The starting design is an antibody Fv set against cobalt-precorrin 5A hydrolase from Nocardiaceae.

Target: MRKAPGVGKVPEGIWVGVGIRPEASADEIEAALGILDGTDEVLGIATLDRRVDHPALVEVARRRSVPIRGFAATDLAAVAVPTPSERVRDAVGSPAVAEAAAILAAGGGPLVVPKRSYRSVTVAAARKVS

Starting Fv: VH: QVQLVQSGAEVKKTGSSVKVSCKASGYTFTLLVFHWVRQAPGQALEWMGHFNVMSGEAKYNDKFKGRVTLTVDRSMSTAYMELSSLRSEDTAMYYCKTNVDYDEYWGQGTMVTVSS VL: DIVMTQSPDSLAVSLGERATINCKSSQSLTESNSKIAELTWYQQKPGQPPKLLIYWASKRASGVPDRFSGSGSGTDFTLTISSLQAEDVAVYYCQNSYELPYTFGQGTKVEIK

Backbone model:
């Protein structure tokens, strides 16, 4: 549902799921997010509970003026994802965190950007559903 | 720089509620995540929950079984912790804290004494 | 919940001597692909809130003297004060920063012998 001629439709927003190692920098997170340039409006960043006040992630969220939502490892593990990986608790850079968190924050909406990894960071995006 | 100033000591009866405030200054309030930690006299620290101001999301230690409610008032740059159905074992020092740029900032603590 | 167990419960050390505090978690605080554990150490002096000493098991917080060091991974962690000073008299807590709820150890009281 995009670019209908003659209709001023506001695009649906996306939630960006982010998995990071403890040492991730704000610049690394921004670099990983660069694959989303030119996509729909980013509504927020979704991640694992222990990352919601991680300084690098908070800085990226500040720069982009979006909220951060956190999810328990058990809730993330229960989400079916198209690119399964190791258990979320055991993953470094957290590929399963990124896709699962995006889907949960988006209300179960479809992945529109499958997981992509860059150094200590993994990102994915899901489209919000009502 | 970042400062957290808590409300004063409280004496409460069992079965009542207490609401502790934590006023933040020296940083953008909406970027803060507030953690609440308590410590009974002579005992270990106990994490109660945290509140993310920008998202409005709270997460709780299940030990408290829904007796804890965390909120904020953005207009007053203040975070709140309310503990209901107070028991004598809730007598403790209650702290708020937040993290900024790998530093931690703690409130001075609020002593809550619960008696019958 | 992750249980954090410290040893000893109390420790008396002469000025200038080494103090060693151990902390054991009931589950690993280290992701399988990472060398960094989500383990935090706090110092608390009487009448004061806790003060952050060490995060990620071994990283000193801003302003923390070099005599404080943290080590360990997985489930076993150590805080070392290489040369105890009078101002180091306090209770020390480890904390699980890996998974909610962020549980603390019972504390280790350090005193001058």
């Amino acid at each position: 549902m995009r670019k209908a001629p003659g209709v001023g439709k506001v695009p649906e927003g996306i939630w960006v799921g982010v998995g990071i190692r403890p040492e991730a920098s704000a610049d690394e997170i921004e670099a990983a997010l660069g694959i989303l340039d030119g996509t729909d409006e980013v509504l927020g960043i979704a991640t694992l509970d222990r990352r919601v006040d991680h300084p690098a992630l908070v800085e990226v969220a500040r720069r982009r003026s979006v909220p951060i939502r956190g999810f328990a490892a058990t809730d993330l593990a229960a989400v079916a994802v198209p690119t399964p990986s190791e258990r979320v608790r055991d993953a470094v850079g957290s590929p399963a965190v990124a896709e699962a968190a995006a889907i949960l924050a988006a209300g179960g909406g479809p992945l529109v950007v499958p997981k992509r990894s860059y150094r200590s960071v993994t990102v994915a995006a899901a489209r919000k559903v009502s | 720089q970042v400062q957290l100033v808590q409300s004063g000591a409280e004496v409460k009866k069992t079965g009542s509620s207490v609401k502790v405030s934590c006023k933040a200054s020296g940083y953008t309030f909406t970027l803060l995540v507030f953690h609440w930690v308590r410590q009974a006299p002579g005992q270990a620290l106990e994490w109660m929950g945290h509140f993310n101001v920008m998202s409005g999301e709270a997460k709780y230690n299940d030990k408290f079984k829904g007796r804890v409610t965390l909120t904020v008032d953005r207009s007053m740059s203040t975070a709140y912790m309310e503990l209901s159905s107070l028991r004598s074992e809730d007598t403790a020092m209650y702290y708020c804290k937040t993290n900024v740029d790998y530093d931690e900032y703690w409130g001075q603590g609020t002593m809550v004494t619960v008696s019958s | 919940d992750i249980v954090m167990t410290q040893s000893p419960d109390s420790l008396a050390v002469s000025l200038g001597e080494r103090a060693t505090i151990n902390c054991k978690s009931s589950q690993s605080l280290t992701e399988s692909n990472s060398k960094i554990a989500e383990l935090t150490w706090y110092q608390q002096k009487p009448g004061q809130p806790p003060k952050l000493l060490i995060y990620w098991a071994s990283k000193r917080a801003s302003g923390v003297p070099d005599r404080f060091s943290g080590s360990g991974s997985g489930t076993d962690f150590t805080l070392t004060i290489s040369s105890l000073q009078a101002e180091d008299v306090a209770v020390y807590y480890c904390q699980n920063s890996y998974e909610l709820p962020y549980t603390f150890g019972q504390g280790t009281k350090v005193e001058i012998k």

The heavy-chain loops lie over the target's D53, P55 and R62 and along the strand I68–G70. The light chain covers the target's P22 and E23 and meets its R50 and R51 with glutamates and tyrosines. Numbering is sequential along each chain. Every structure and binding effect described here is computed, not measured. Each design is compared with the baseline, the best one so far.

## Design 1

Heavy-chain M54->Y/Y102->T ranks far lower. In the baseline, M54 rests against the target's V66 and P67, and Y102 against its P55. A flexible side chain becomes a rigid ring while a ring becomes a short branch. Either could spoil the fit, and the variant cannot be placed reliably.

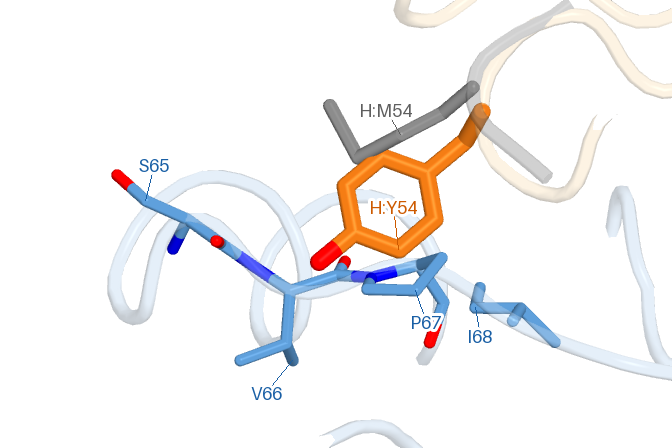
Heavy-chain M54->Y overlaid on the baseline pose near target V66 and P67, with the old side chain gray, the new orange and the target blue. Dashes in these pictures mark polar contacts in a single prediction; only those that persist from model to model count as bonds in the text.

## Design 2

Heavy-chain N99->G/Y102->F also ranks far lower. Glycine gives up N99's hydrogen bond to target D53 and may loosen CDR-H3, while phenylalanine keeps the ring that meets target P55. With the pose uncertain, their effects cannot be separated.

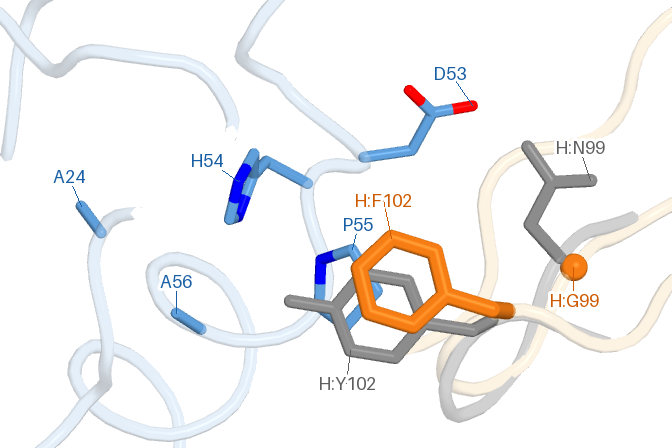
Heavy-chain N99->G/Y102->F overlaid on the baseline pose near target D53 and P55.

## Design 3

With heavy-chain V33->I/light-chain S97->V, the rank falls sharply. V33 sits against target D53, and S97 only grazes target R50. Both substitutions add bulk, so crowding is plausible, but there is no dependable pose to check.

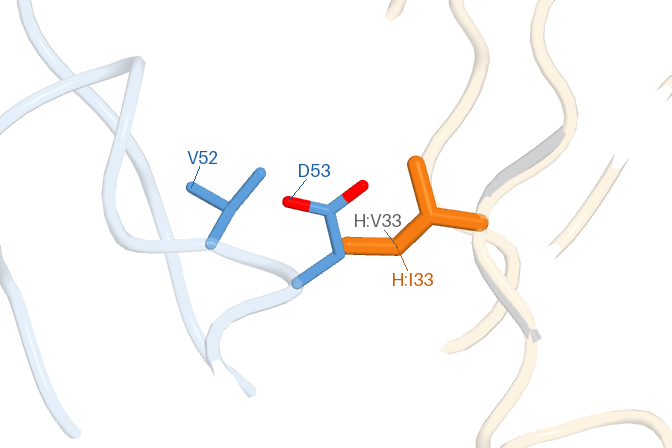
Heavy-chain V33->I overlaid on the baseline pose beside target V52 and D53.

## Design 4

Heavy-chain E57->Y/light-chain L100->N ranks much lower and has no trustworthy pose. E57 forms a salt bridge with target R69 and a hydrogen bond to the backbone of target G70, while L100 leans on target D49. Losing the charge pair may hurt, as may making the leucine polar.

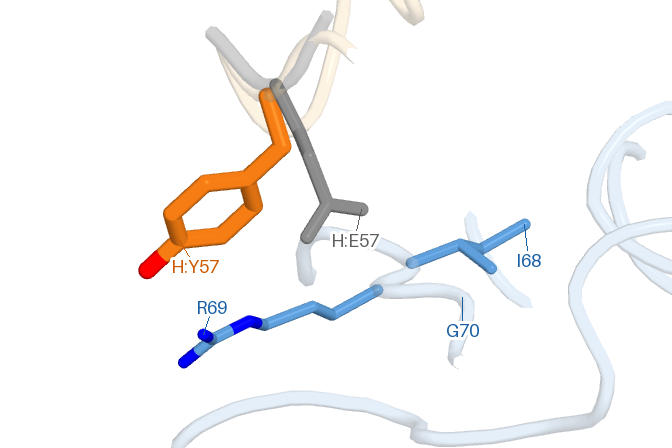
Heavy-chain E57->Y beside target I68, R69 and G70.

## Design 5

Heavy-chain D101->V/light-chain S97->T ranks far below the baseline, again without a settled pose. The original residues only brush target P55 and R50 respectively, so direct contacts do not explain it. Both replacements are beta-branched and might disturb their loops.

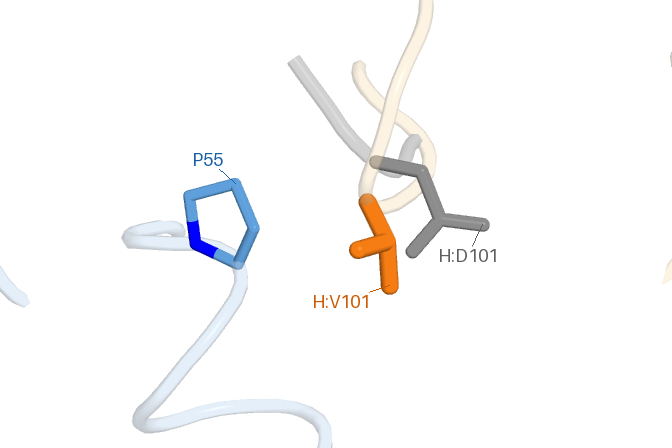
Heavy-chain D101->V overlaid on the baseline pose near target P55.

## Design 6

Heavy-chain N99->V/light-chain S34->G ranks higher and becomes the baseline. Valine drops the hydrogen bond to target D53, so that bond is evidently dispensable. Glycine skims target R21 where serine skimmed P22.

Heavy-chain V33 gains contact with target V52. Light-chain E31 trades its salt bridge with target R51 for one with R21 and reaches target S94, while light-chain E38 loses packing against target R50. The gain may come from this resettling, and neither substitution can be credited alone.

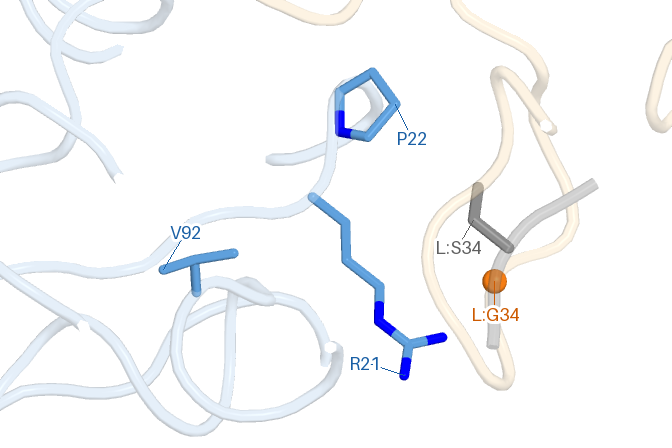
Light-chain S34->G near target R21, P22 and V92.

## Design 7

Light-chain L100->P/Y102->H ranks far lower. L100 lies against target D49 and R50, and Y102 against R50. Proline constrains the backbone and histidine offers the arginine a smaller ring, which could undo this CDR-L3 surface, though the pose is too uncertain to tell.

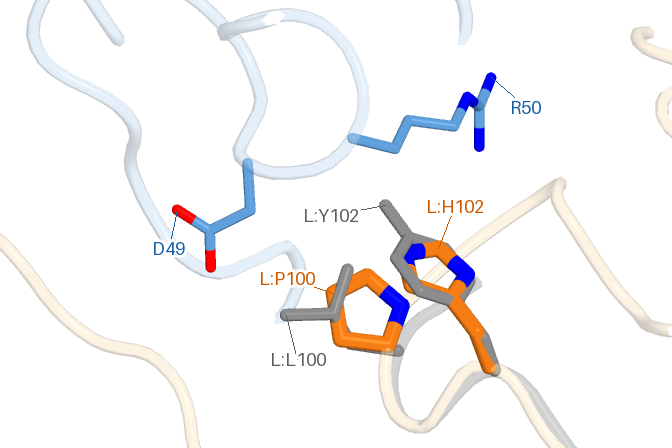
Light-chain L100->P/Y102->H overlaid on the baseline pose at target D49 and R50.

## Design 8

Light-chain E38->D alone ranks far lower, leaving no convincing pose. The glutamate touches target P22 and forms salt bridges with target R50 and R51. Aspartate keeps the charge but is a methylene shorter, which suggests that reach matters here.

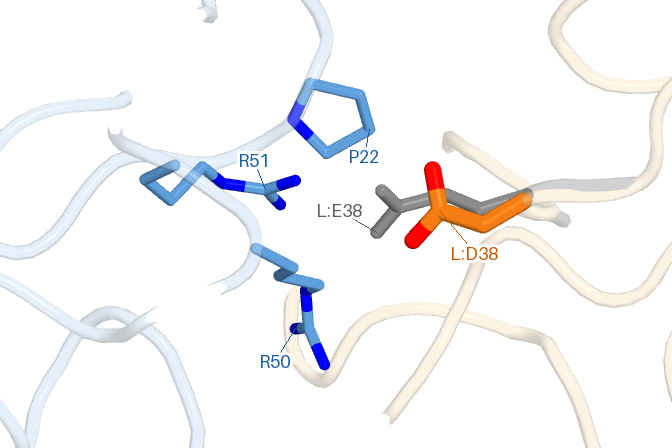
Light-chain E38->D overlaid on the baseline pose near target P22, R50 and R51.

## Design 9

Heavy-chain L31->G/light-chain W56->F ranks about level, and the baseline stays. Phenylalanine covers target P22 and E23 as tryptophan does. Glycine gives up most of the leucine's contact with target R62, but heavy-chain Y27 now meets that arginine and hydrogen-bonds to it and to target E59. This may offset further losses: heavy-chain V33 leaves target V52 and D53, and heavy-chain H35 loses its bond to D53.

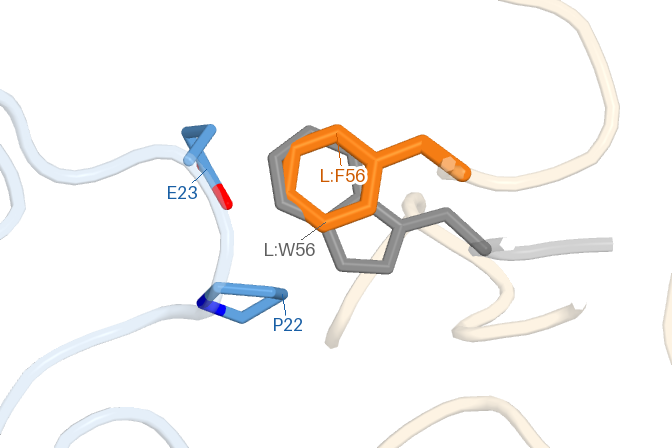
Light-chain W56->F against target P22 and E23.

## Design 10

Heavy-chain N52->V ranks higher and is carried forward. The asparagine hydrogen-bonds to the backbone of target I68, whereas the valine nestles against the target's own V52. Heavy-chain S55 takes over the backbone bond, so the likely benefit is a hydrophobic contact gained with I68 still paired.

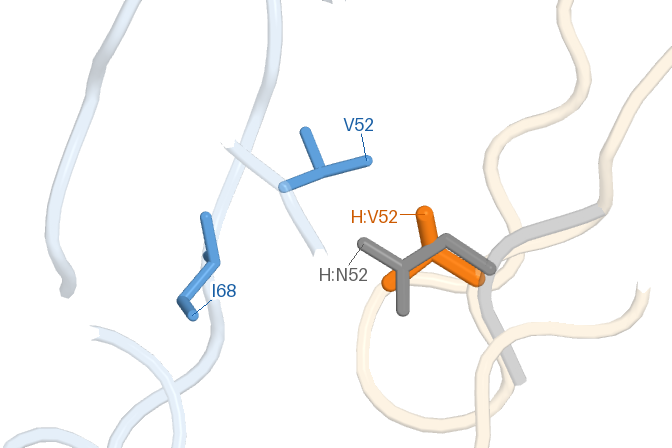
Heavy-chain N52->V beside target V52 and I68.

## Design 11

Heavy-chain G56->D/light-chain N33->D ranks higher, and both are kept. Position 56 has no persistent target contact either way. Position 33 loses a backbone hydrogen bond with target R21 and now only brushes it. Light-chain E31 recovers its salt bridge with target R51, while heavy-chain E57 loses its bond to target G70. Extra negative charge may suit this arginine-rich surface, but neither aspartate forms a salt bridge itself.

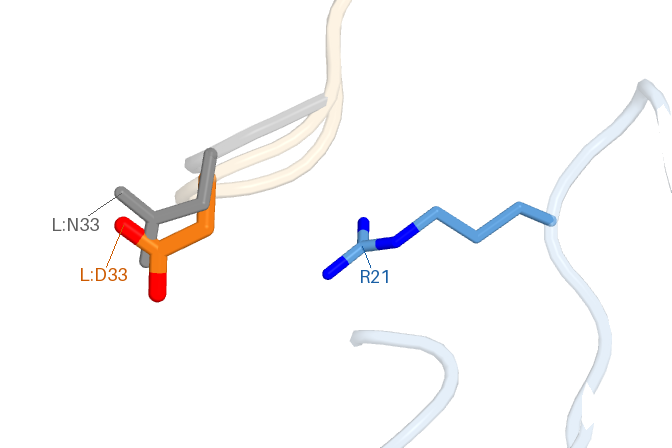
Light-chain N33->D near target R21.

## Design 12

Light-chain S97->A leaves the rank essentially unchanged and is not adopted. Both residues just graze target R50, whose packing shifts from light-chain L100 to light-chain E31. The hydroxyl seems unnecessary. Smallness may matter more, although the larger valine and threonine appear only alongside other substitutions.

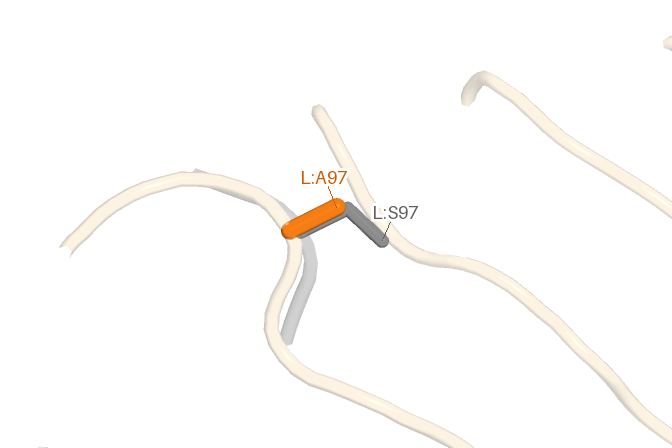
Light-chain S97->A, with no target residue close enough to draw.

## Design 13

On its own, heavy-chain K59->N ranks lower. Lysine lies along target D49, forms a salt bridge with it and hydrogen-bonds to the backbone of target G70. The short, neutral asparagine scarcely reaches D49, which probably explains the drop. Light-chain Q27 gains a bond to target R89, but light-chain S32 and L100 lose their contacts with target D90 and R50 respectively.

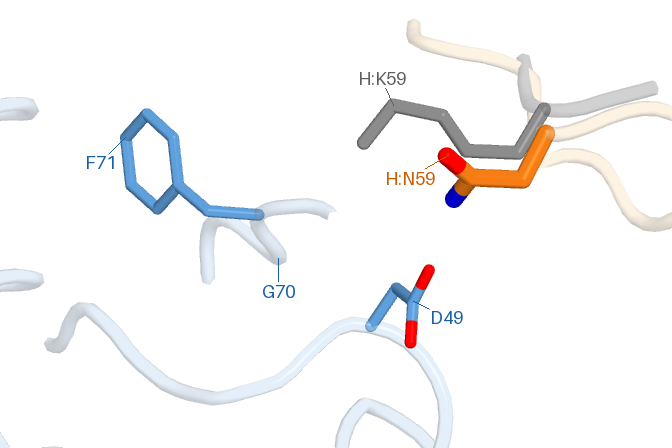
Heavy-chain K59->N near target D49, G70 and F71.

## Design 14

Heavy-chain Y102->F/light-chain Y98->N ranks below the baseline. Phenylalanine keeps target P55 and adds H54. Asparagine retains the backbone bond to target R50 and adds a hydrogen bond, but loses the ring's packing. Light-chain E38 shifts its packing from target P22 to R50, while light-chain W56 and heavy-chain K59 lose packing with target E23 and D49 respectively. Removing the ring at R50 may be costly, but Y102->F also figures in design 2 and cannot be cleared.

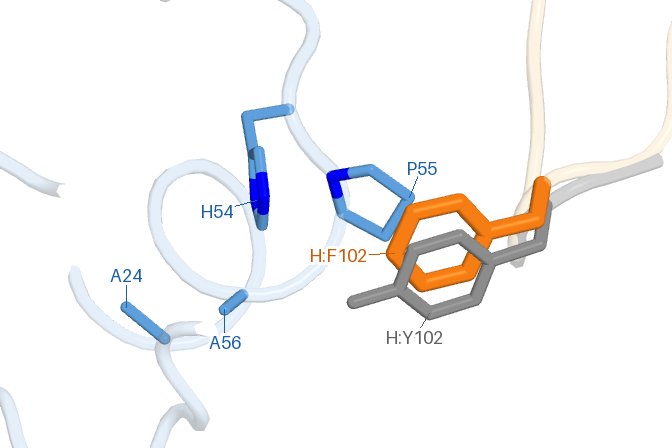
Heavy-chain Y102->F near target H54 and P55.

## Design 15

For heavy-chain V52->I/S55->T, the rank is lower. Isoleucine still contacts target V52, but threonine loses the serine's bond to the backbone of target I68 and only skims P67 to R69. That lost bond is a plausible cause, though either added methyl could be responsible.

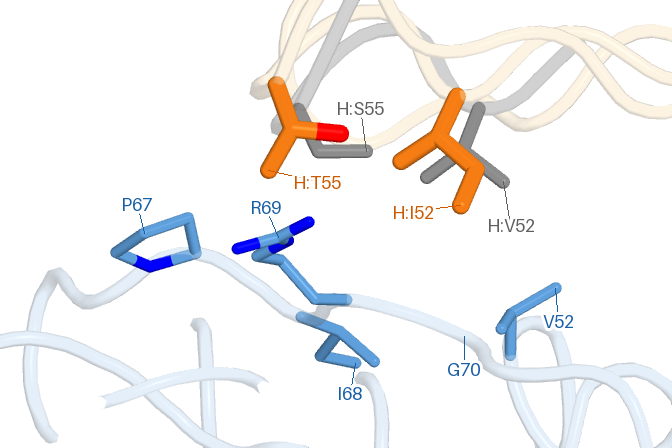
Heavy-chain V52->I/S55->T beside target V52 and P67–G70.

## Design 16

Heavy-chain V99->I ranks about the same, so valine stays. Both make only glancing contact with target D53, and the extra carbon appears to find nothing new.

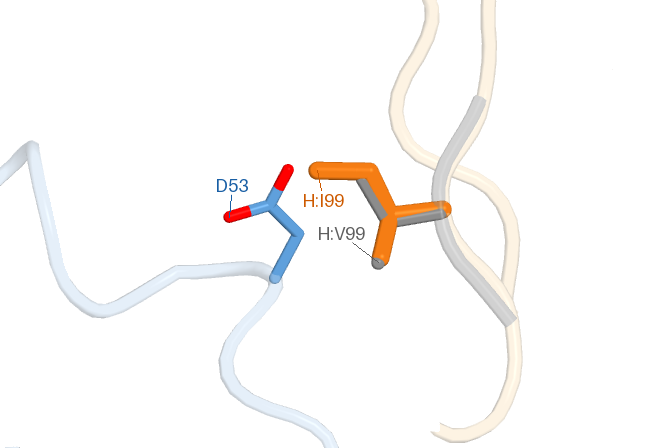
Heavy-chain V99->I near target D53.

## The final design

The best overall is design 11, which ranks far higher than the start and has a confidently predicted interface. It carries heavy-chain N52->V/G56->D/N99->V and light-chain N33->D/S34->G.

Final Fv: VH: QVQLVQSGAEVKKTGSSVKVSCKASGYTFTLLVFHWVRQAPGQALEWMGHFVVMSDEAKYNDKFKGRVTLTVDRSMSTAYMELSSLRSEDTAMYYCKTVVDYDEYWGQGTMVTVSS VL: DIVMTQSPDSLAVSLGERATINCKSSQSLTESDGKIAELTWYQQKPGQPPKLLIYWASKRASGVPDRFSGSGSGTDFTLTISSLQAEDVAVYYCQNSYELPYTFGQGTKVEIK

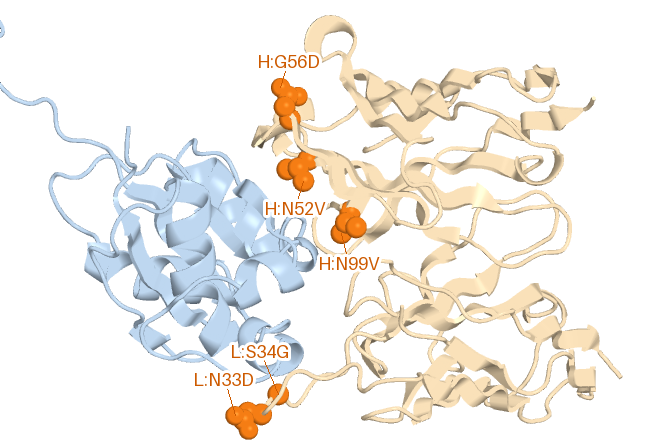
The final complex, with the target pale blue, the binder pale orange and side chains that differ from the start as orange spheres.

The predictions favor long acidic side chains facing the target's arginines. Light-chain E38 pairs with R50 and R51, light-chain E31 with these and R21, and heavy-chain E57 with R69. Light-chain Y98, L100 and Y102 enclose target R50, while target D49 appears to want the length and positive charge of heavy-chain K59.

Around these charges, the models favor valine at heavy-chain 52 against target V52, with heavy-chain S55 bonding to the backbone of target I68. Aromatic rings cover the target's prolines, light-chain W56 at P22 and heavy-chain Y102 at P55. Heavy-chain 99 accommodates valine or isoleucine and need not bond to target D53.

The clearest things to avoid, by prediction, are shortening light-chain E38 and replacing heavy-chain K59 with a short neutral residue. Paired substitutions also caution, less decisively, against stripping the side chains around target R50 and adding bulk at heavy-chain 33, 52 and 55 or light-chain 97.